Scientist: The target is the bacterial sensory rhodopsin transducer: MRPRSAGVGATTWVVADGYIPPRSSGPEPEMTSHDSICMLNAGDTGARVLVRVYFTDREPAGPFVLSIPARRAFHQRINDLHDPERIPVGTDYCLVVTSDVPIVVQHTRLDSRQEANALMSTIAFPVSPQELPGFPPGLSRG

The starting binder is a nanobody, numbered sequentially along its chain: DVQLQASGGGSVQAGGSLRLSCVASQNLDDFDYMGWYRQVPGSQRERVALILKDFSDAAGSVEGRFTISRDNAKNSIYLQMNNLKPEDSAVYYCRAKGIGAYWGQGTQVTVSS

In silico complex, binder last:
């Protein structure tokens, strides 16, 4: 299937850095240490989004299912994912985000373990589905 | 006012198969996704399988043994369970997620060694 020139962004995104700091300082919830993905659906169709979390030492968690209405932003703290499970704090992971329509994905972390906060943000890495058929894995037939 | 009717549970010996069915009172495309969950006494419900219109997934503990499918014409989803093990014994629940979360009544699966 050739990619279409519809919508803004891509349908597969990778964040090769994930970590939820295990402690916080300052007012909750604004200053709660967190890892997050921030997404834009600029198109006219609602987006169904799957998040998979890959660890260094165990099988991936998820997929976690999110819905982003047409023409909306959606910010998801990784701390708040809970179905099918919660993501442990203080643990290194990577994220794979897929969508049934094009979206844009950004990663942001607040580390408030100390008063001098640390912030980082980066655009996620977009991946063409044609370059990685069947990635990320789901139930294939059989 | 969403109703989900689950069926197909029962008792089988280890290595056997069962097929669970869940019929929704409305078109499946009205939901964001559907799934099968199971619960043993004293534990939280765990998601066993998930299905969307063009995508499905099964938990690692049942990967390769359980397959979820849907039939929009019958407003139904199914869970085909093969090579059943005693640890698969649980009450199985069908769930649909849209604006809210809706649960079916459980159906008991019992696998004897």
């Amino acid at each position: 299937m050739r990619p279409r020139s519809a919508g803004v962004g891509a349908t597969t995104w990778v964040v090769a850095d994930g970590y939820i700091p295990p402690r916080s300082s300052g007012p909750e919830p604004e200053m709660t240490s967190h890892d997050s993905i921030c997404m834009l659906n600029a198109g006219d169709t609602g987006a169904r989004v799957l998040v998979r979390v890959y660890f260094t030492d165990r099988e991936p968690a998820g997929p976690f299912v999110l819905s982003i209405p047409a023409r909306r932003a959606f910010h998801q703290r990784i701390n708040d994912l809970h179905d099918p499970e919660r993501i442990p704090v203080g643990t290194d992971y990577c994220l794979v985000v897929t969508s049934d329509v094009p979206i844009v994905v950004q990663h942001t972390r607040l580390d408030s373990r100390q008063e001098a906060n640390a912030l980082m943000s980066t655009i996620a890495f977009p991946v063409s589905p044609q370059e990685l058929p069947g990635f990320p894995p789901g139930l294939s037939r059989g | 006012d969403v109703q989900l009717q689950a069926s197909g549970g029962g008792s089988v010996q280890a290595g056997g198969s069962l097929r669970l069915s869940c019929v929704a009172s409305q078109n499946l495309d009205d939901f964001d996704y559907m799934g099968w969950y199971r619960q043993v006494p004293g534990s939280q419900r765990e998601r066993v399988a998930l299905i969307l219109k063009d995508f499905s997934d099964a938990a690692g503990s049942v990967e390769g043994r359980f397959t979820i499918s849907r039939d929009n014409a019958k407003n139904s989803i199914y869970l085909q369970m093969n090579n059943l093990k005693p640890e698969d014994s649980a009450v199985y629940y069908c769930r649909a997620k849209g604006i809210g979360a809706y649960w079916g009544q459980g159906t008991q699966v019992t696998v004897s060694s």

Where does it sit?

Colleague: On target strand residues R48, L50 and V65 and loop residues P63, D83 and P84. The nanobody's CDR2 covers the hydrophobic part, its D32 pairs with target R48, and its Y33, Y37, R47 and R95 gather around target D83. Every binding verdict here comes from a computed assessment of a predicted structure, with nothing measured.

Scientist: Each step starts from the parent sequence, the best design so far. In CDR2, L52 packs against target R48 and L50, F55 against target L50 and P63, and D57 against that same proline. Is L52E/F55T/D57L good or bad for binding?

Colleague: Very bad, by prediction, with no reliable pose. Swapping two hydrophobic side chains for polar ones may uncover the target's nonpolar patch, though the three mutations can't be separated.

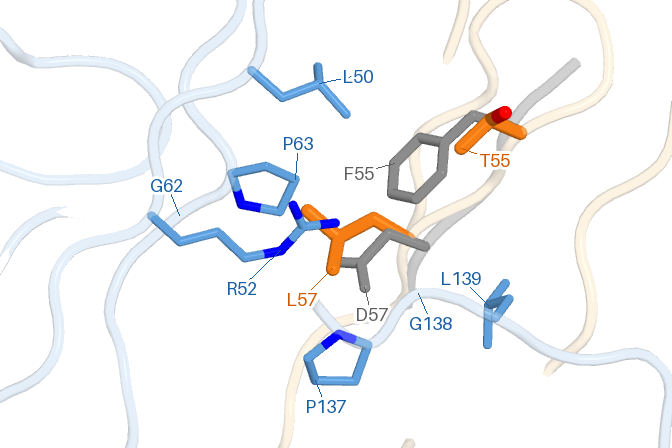
F55T and D57L overlaid on the parent pose near target L50, R52 and P63, with old side chains gray, new ones orange and target residues blue. In every panel, a dashed line is a polar contact in that particular model; the discussion ignores those that don't recur across predictions.

Scientist: Binder S56, also in CDR2, only grazes target G138 and L139. Does S56D reduce affinity?

Colleague: Yes, predicted affinity falls sharply, and the complex has no dependable structure. Such slight contacts don't explain so large a loss.

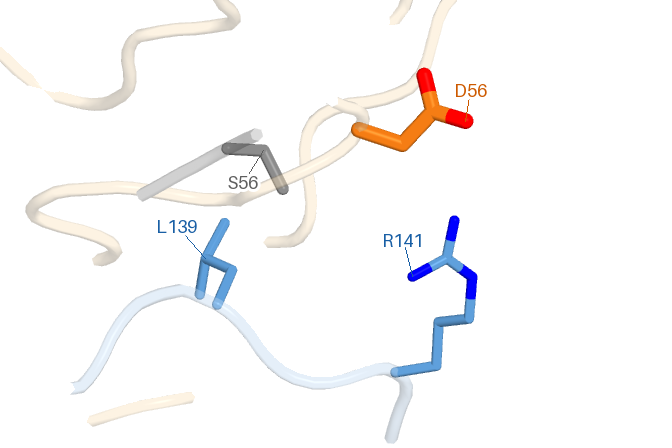
S56D overlaid on the parent pose near target L139 and R141.

Scientist: Y33 in CDR1 rests on target V65 and hydrogen-bonds to target D83, while binder F55 and D57 sit as before. Does Y33L/F55D/D57L improve on the parent sequence?

Colleague: No, modelled binding declines steeply, without a credible pose. Leucine can't supply tyrosine's hydrogen bond, and aspartate probably suits the patch at target L50 poorly. We still have the starting design.

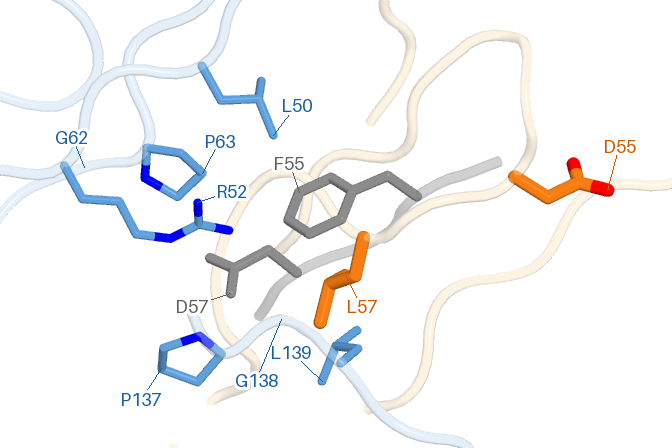
F55D and D57L overlaid on the parent pose near target L50, P63 and P137.

Scientist: The binder's own L50, in CDR2, lies against target P63 and V65. Good or bad: L50F?

Colleague: Good, the prediction says, so it becomes the parent sequence. F50 keeps both partners as the pose shifts. Binder Y37 now packs against target D83 and binder F55 against target P137, while binder D57 eases off the proline it touched. The larger ring probably fills this nonpolar surface better.

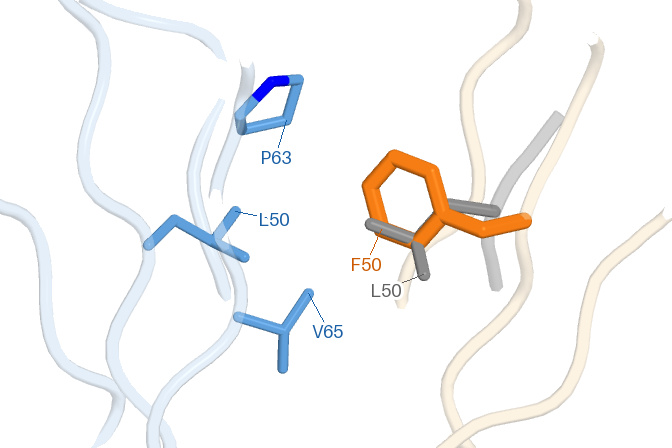
L50F with target L50, P63 and V65.

Scientist: Binder L52 now touches target R48 and L139, K53 has no steady partner, and F55 touches target L50, P137 and L139. Does L52I/K53P/F55N lower affinity?

Colleague: Yes, computed affinity drops, so we don't keep it. The pose moves, with I52 and P53 against target R48 and N55 retaining only target L139. Losing the ring's broad coverage is one plausible cause.

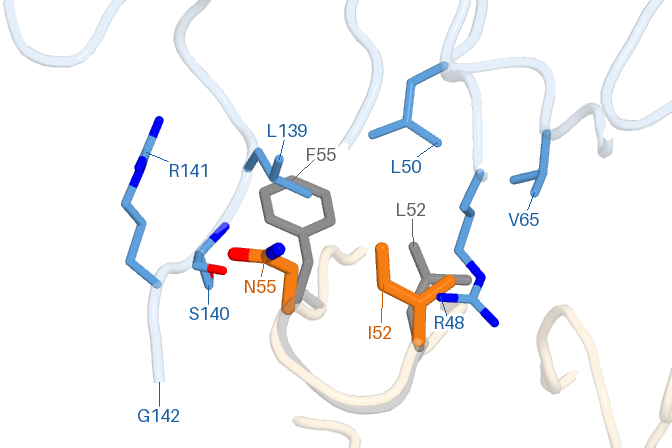
F55N and L52I with target R48, L50, V65 and L139.

Scientist: From the same parent sequence, where binder D57 just brushes target P63, does K53D/F55Y/D57H improve binding?

Colleague: Yes, predicted binding improves, and all three carry forward. D53 forms a salt bridge with target R48, where lysine offered a like charge. Y55 keeps phenylalanine's packing and adds a hydrogen bond to target R52, and H57 settles against target P63. Any of these could contribute.

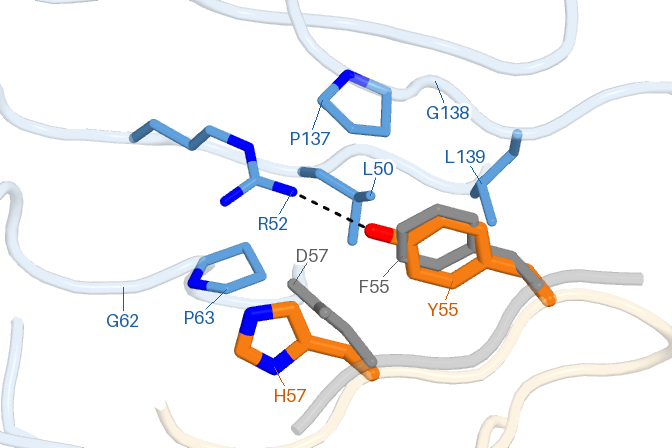
F55Y and D57H with target L50, R52, P63 and P137.

Scientist: D32 in CDR1 hydrogen-bonds to target S67, and H57 has that proline contact. Is D32S/H57K good or bad?

Colleague: Predicted to be very bad, with no trustworthy pose. It removes a negative charge near target R48 and adds a positive one near target R52, so unfavorable electrostatics could be responsible.

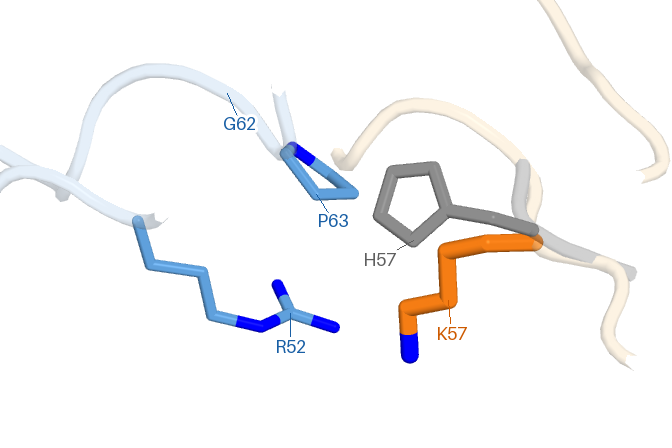
H57K overlaid on the parent pose near target R52, G62 and P63.

Scientist: Binder L52 still leans on target R48 and L139, and D54, in the same loop, has no lasting contact. Does L52I/D54S reduce affinity?

Colleague: No, affinity is expected to rise, making this the parent sequence. I52 packs against target R48 and F135, and S54 skims target P137 and S140. Binder Y55 trades target L139 for F135. Binder D32 gains packing and a backbone hydrogen bond with target R48, though binder Y33 loses its bond to target D83. The loop may simply seat better. L52I also appeared in a losing variant, so its companions seem to matter.

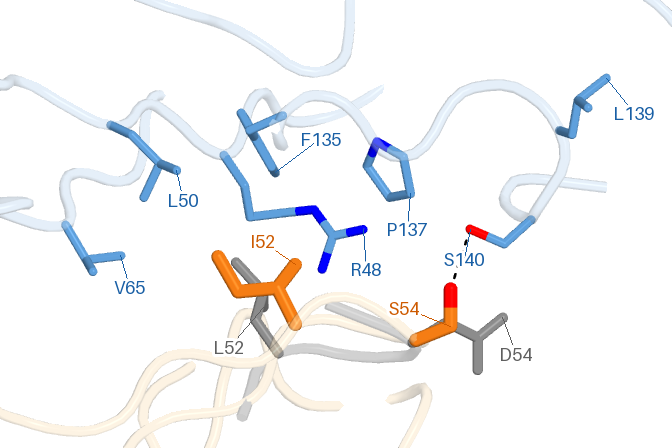
L52I and D54S with target R48, F135, P137 and S140.

Scientist: That leaves binder Y33 on target V65, and S54 with its glancing contacts. Does Y33M/S54Y bind better than the parent sequence?

Colleague: No, binding declines in the model. M33 still meets target V65, and Y54 hardly reaches target G142. In a shifted pose, binder I52 gains target L50, and CDR3 residues K97 and G98 hydrogen-bond to target V65 and S67. But binder F50 leaves target L50 and V65, and binder D32 loses its backbone bond to target R48. Those losses apparently outweigh the gains.

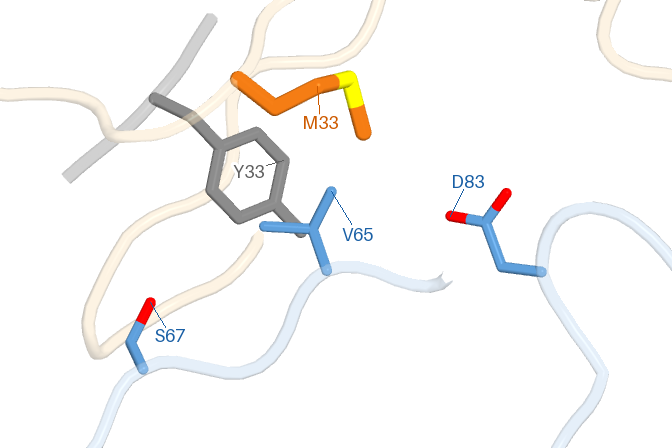
Y33M with target V65, S67 and D83.

Scientist: Binder H57 packs against target P63. Good or bad for binding: H57F?

Colleague: Bad, as predicted, so histidine stays. F57 touches the same proline, but the backbone bond from binder D32 to target R48 disappears. Perhaps this spot prefers a smaller, more polar ring, though the local contacts don't show why.

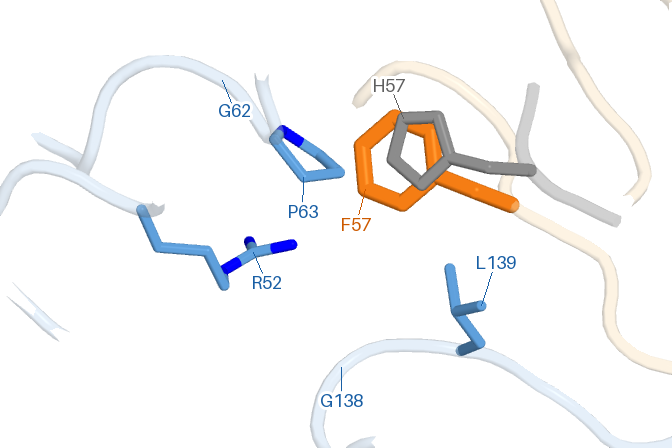
H57F with target R52, G62 and P63.

Scientist: Binder Y33 contacts target V65, I52 contacts target R48 and F135, and Y55 contacts target L50, G134 and F135. Does Y33L/I52Y/Y55P cost affinity?

Colleague: Yes, a great deal by prediction, and no convincing pose emerges. Tyrosine might crowd position 52 while proline strips away the ring at 55, but this step can't apportion the blame.

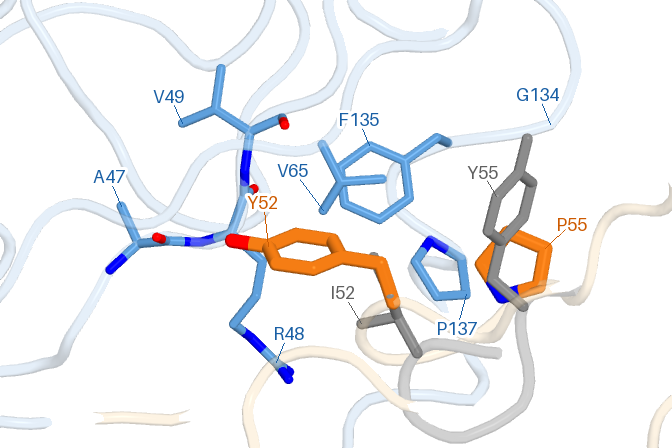
I52Y and Y55P overlaid on the parent pose near target R48, G134 and F135.

Scientist: And Y55P alone, replacing the ring that lies on those three target residues? Is binding improved over the parent sequence?

Colleague: No, computed binding is much weaker. P55 only grazes target S140, and the pose shifts. Binder Y33 regains its bond to target D83, but binder D32 and H57 stop packing on target R48 and P63, respectively. Proline probably both removes an anchor and constrains the loop's backbone.

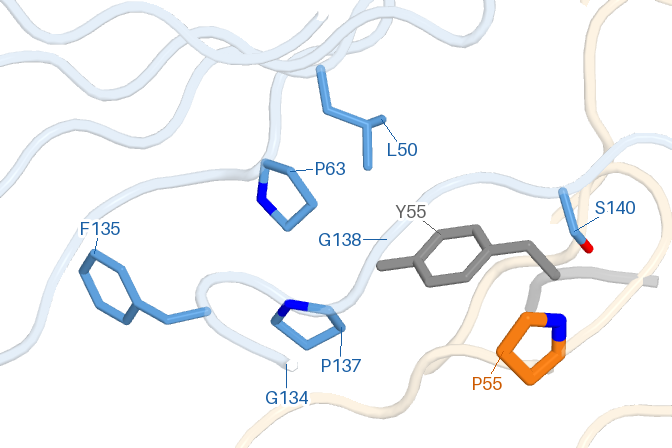
Y55P with target L50, G134, F135 and S140.

Scientist: Binder F50 covers target L50, P63 and V65, and R95 in CDR3 makes a salt bridge with target D83. Is F50N/R95T good or bad?

Colleague: Very bad in the prediction, which finds no secure pose. A central hydrophobic contact and a charge pair go together, and either loss might be enough.

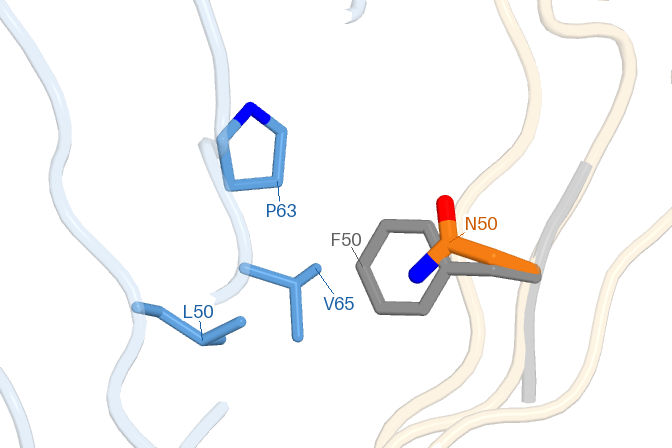
F50N overlaid on the parent pose near target L50, P63 and V65.

Scientist: Binder D32 holds target R48 and S67, Y33 sits on target V65, and F50 spans the hydrophobic patch. Does D32T/Y33L/F50H reduce affinity?

Colleague: Yes, modelled affinity falls a long way, leaving the pose uncertain. Threonine lacks aspartate's charge, leucine lacks tyrosine's ring, and histidine is polar for that patch, so there are several suspects.

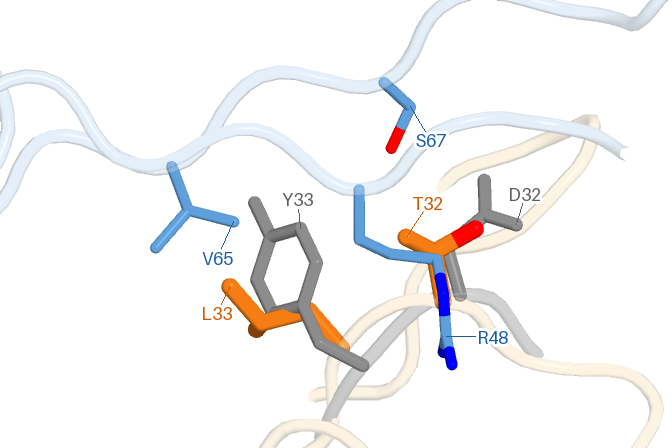
D32T and Y33L overlaid on the parent pose near target R48, V65 and S67.

Scientist: Binder D32 packs on target R48, bonds to it through the backbone, and hydrogen-bonds to target S67. Does D32E improve binding?

Colleague: No, predicted binding declines greatly. E32 scarcely touches either partner. As the pose shifts, binder Y33 bonds to target D83, binder I52 and Y55 pick up target L139, and that tyrosine leaves target F135. The charge is unchanged, so the extra methylene probably spoils a close fit.

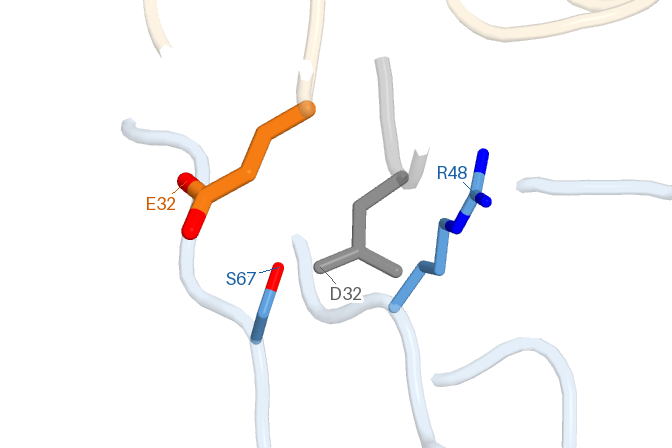
D32E with target R48 and S67.

Scientist: Which design comes out best overall?

Colleague: The one carrying L50F/L52I/K53D/D54S/F55Y/D57H, all in CDR2, with a confidently modelled interface and far better predicted binding than the start: DVQLQASGGGSVQAGGSLRLSCVASQNLDDFDYMGWYRQVPGSQRERVAFIIDSYSHAAGSVEGRFTISRDNAKNSIYLQMNNLKPEDSAVYYCRAKGIGAYWGQGTQVTVSS

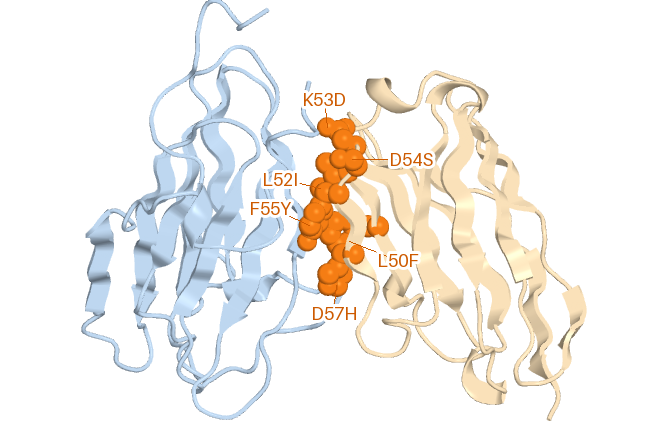
The whole final complex, with the target pale blue, the binder pale orange and side chains that differ from the start as orange spheres.

Scientist: So what does this target want from a binder?

Colleague: The predictions favor aromatic cover for its hydrophobic patch: binder F50 over target L50, P63 and V65, and binder Y55 over target L50, G134 and F135. Binder I52 adds aliphatic packing, Y33 rests on target V65, and histidine beats phenylalanine at binder position 57, against target P63.

Around that patch, they favor a short aspartate at binder position 32 for target R48 and S67, and another at 53 to pair with that arginine. Target D83 is met by binder R95 and framework Y37, with framework R47 at target P63 and P84, although none of those three was changed alone.

The clearest things to avoid are glutamate at binder position 32, proline at 55, aspartate at 56 and phenylalanine at 57, each unfavorable by itself. Polar replacements at 50 and nonaromatic ones at 33 or 55 also look risky, though much of that evidence comes from combined mutations.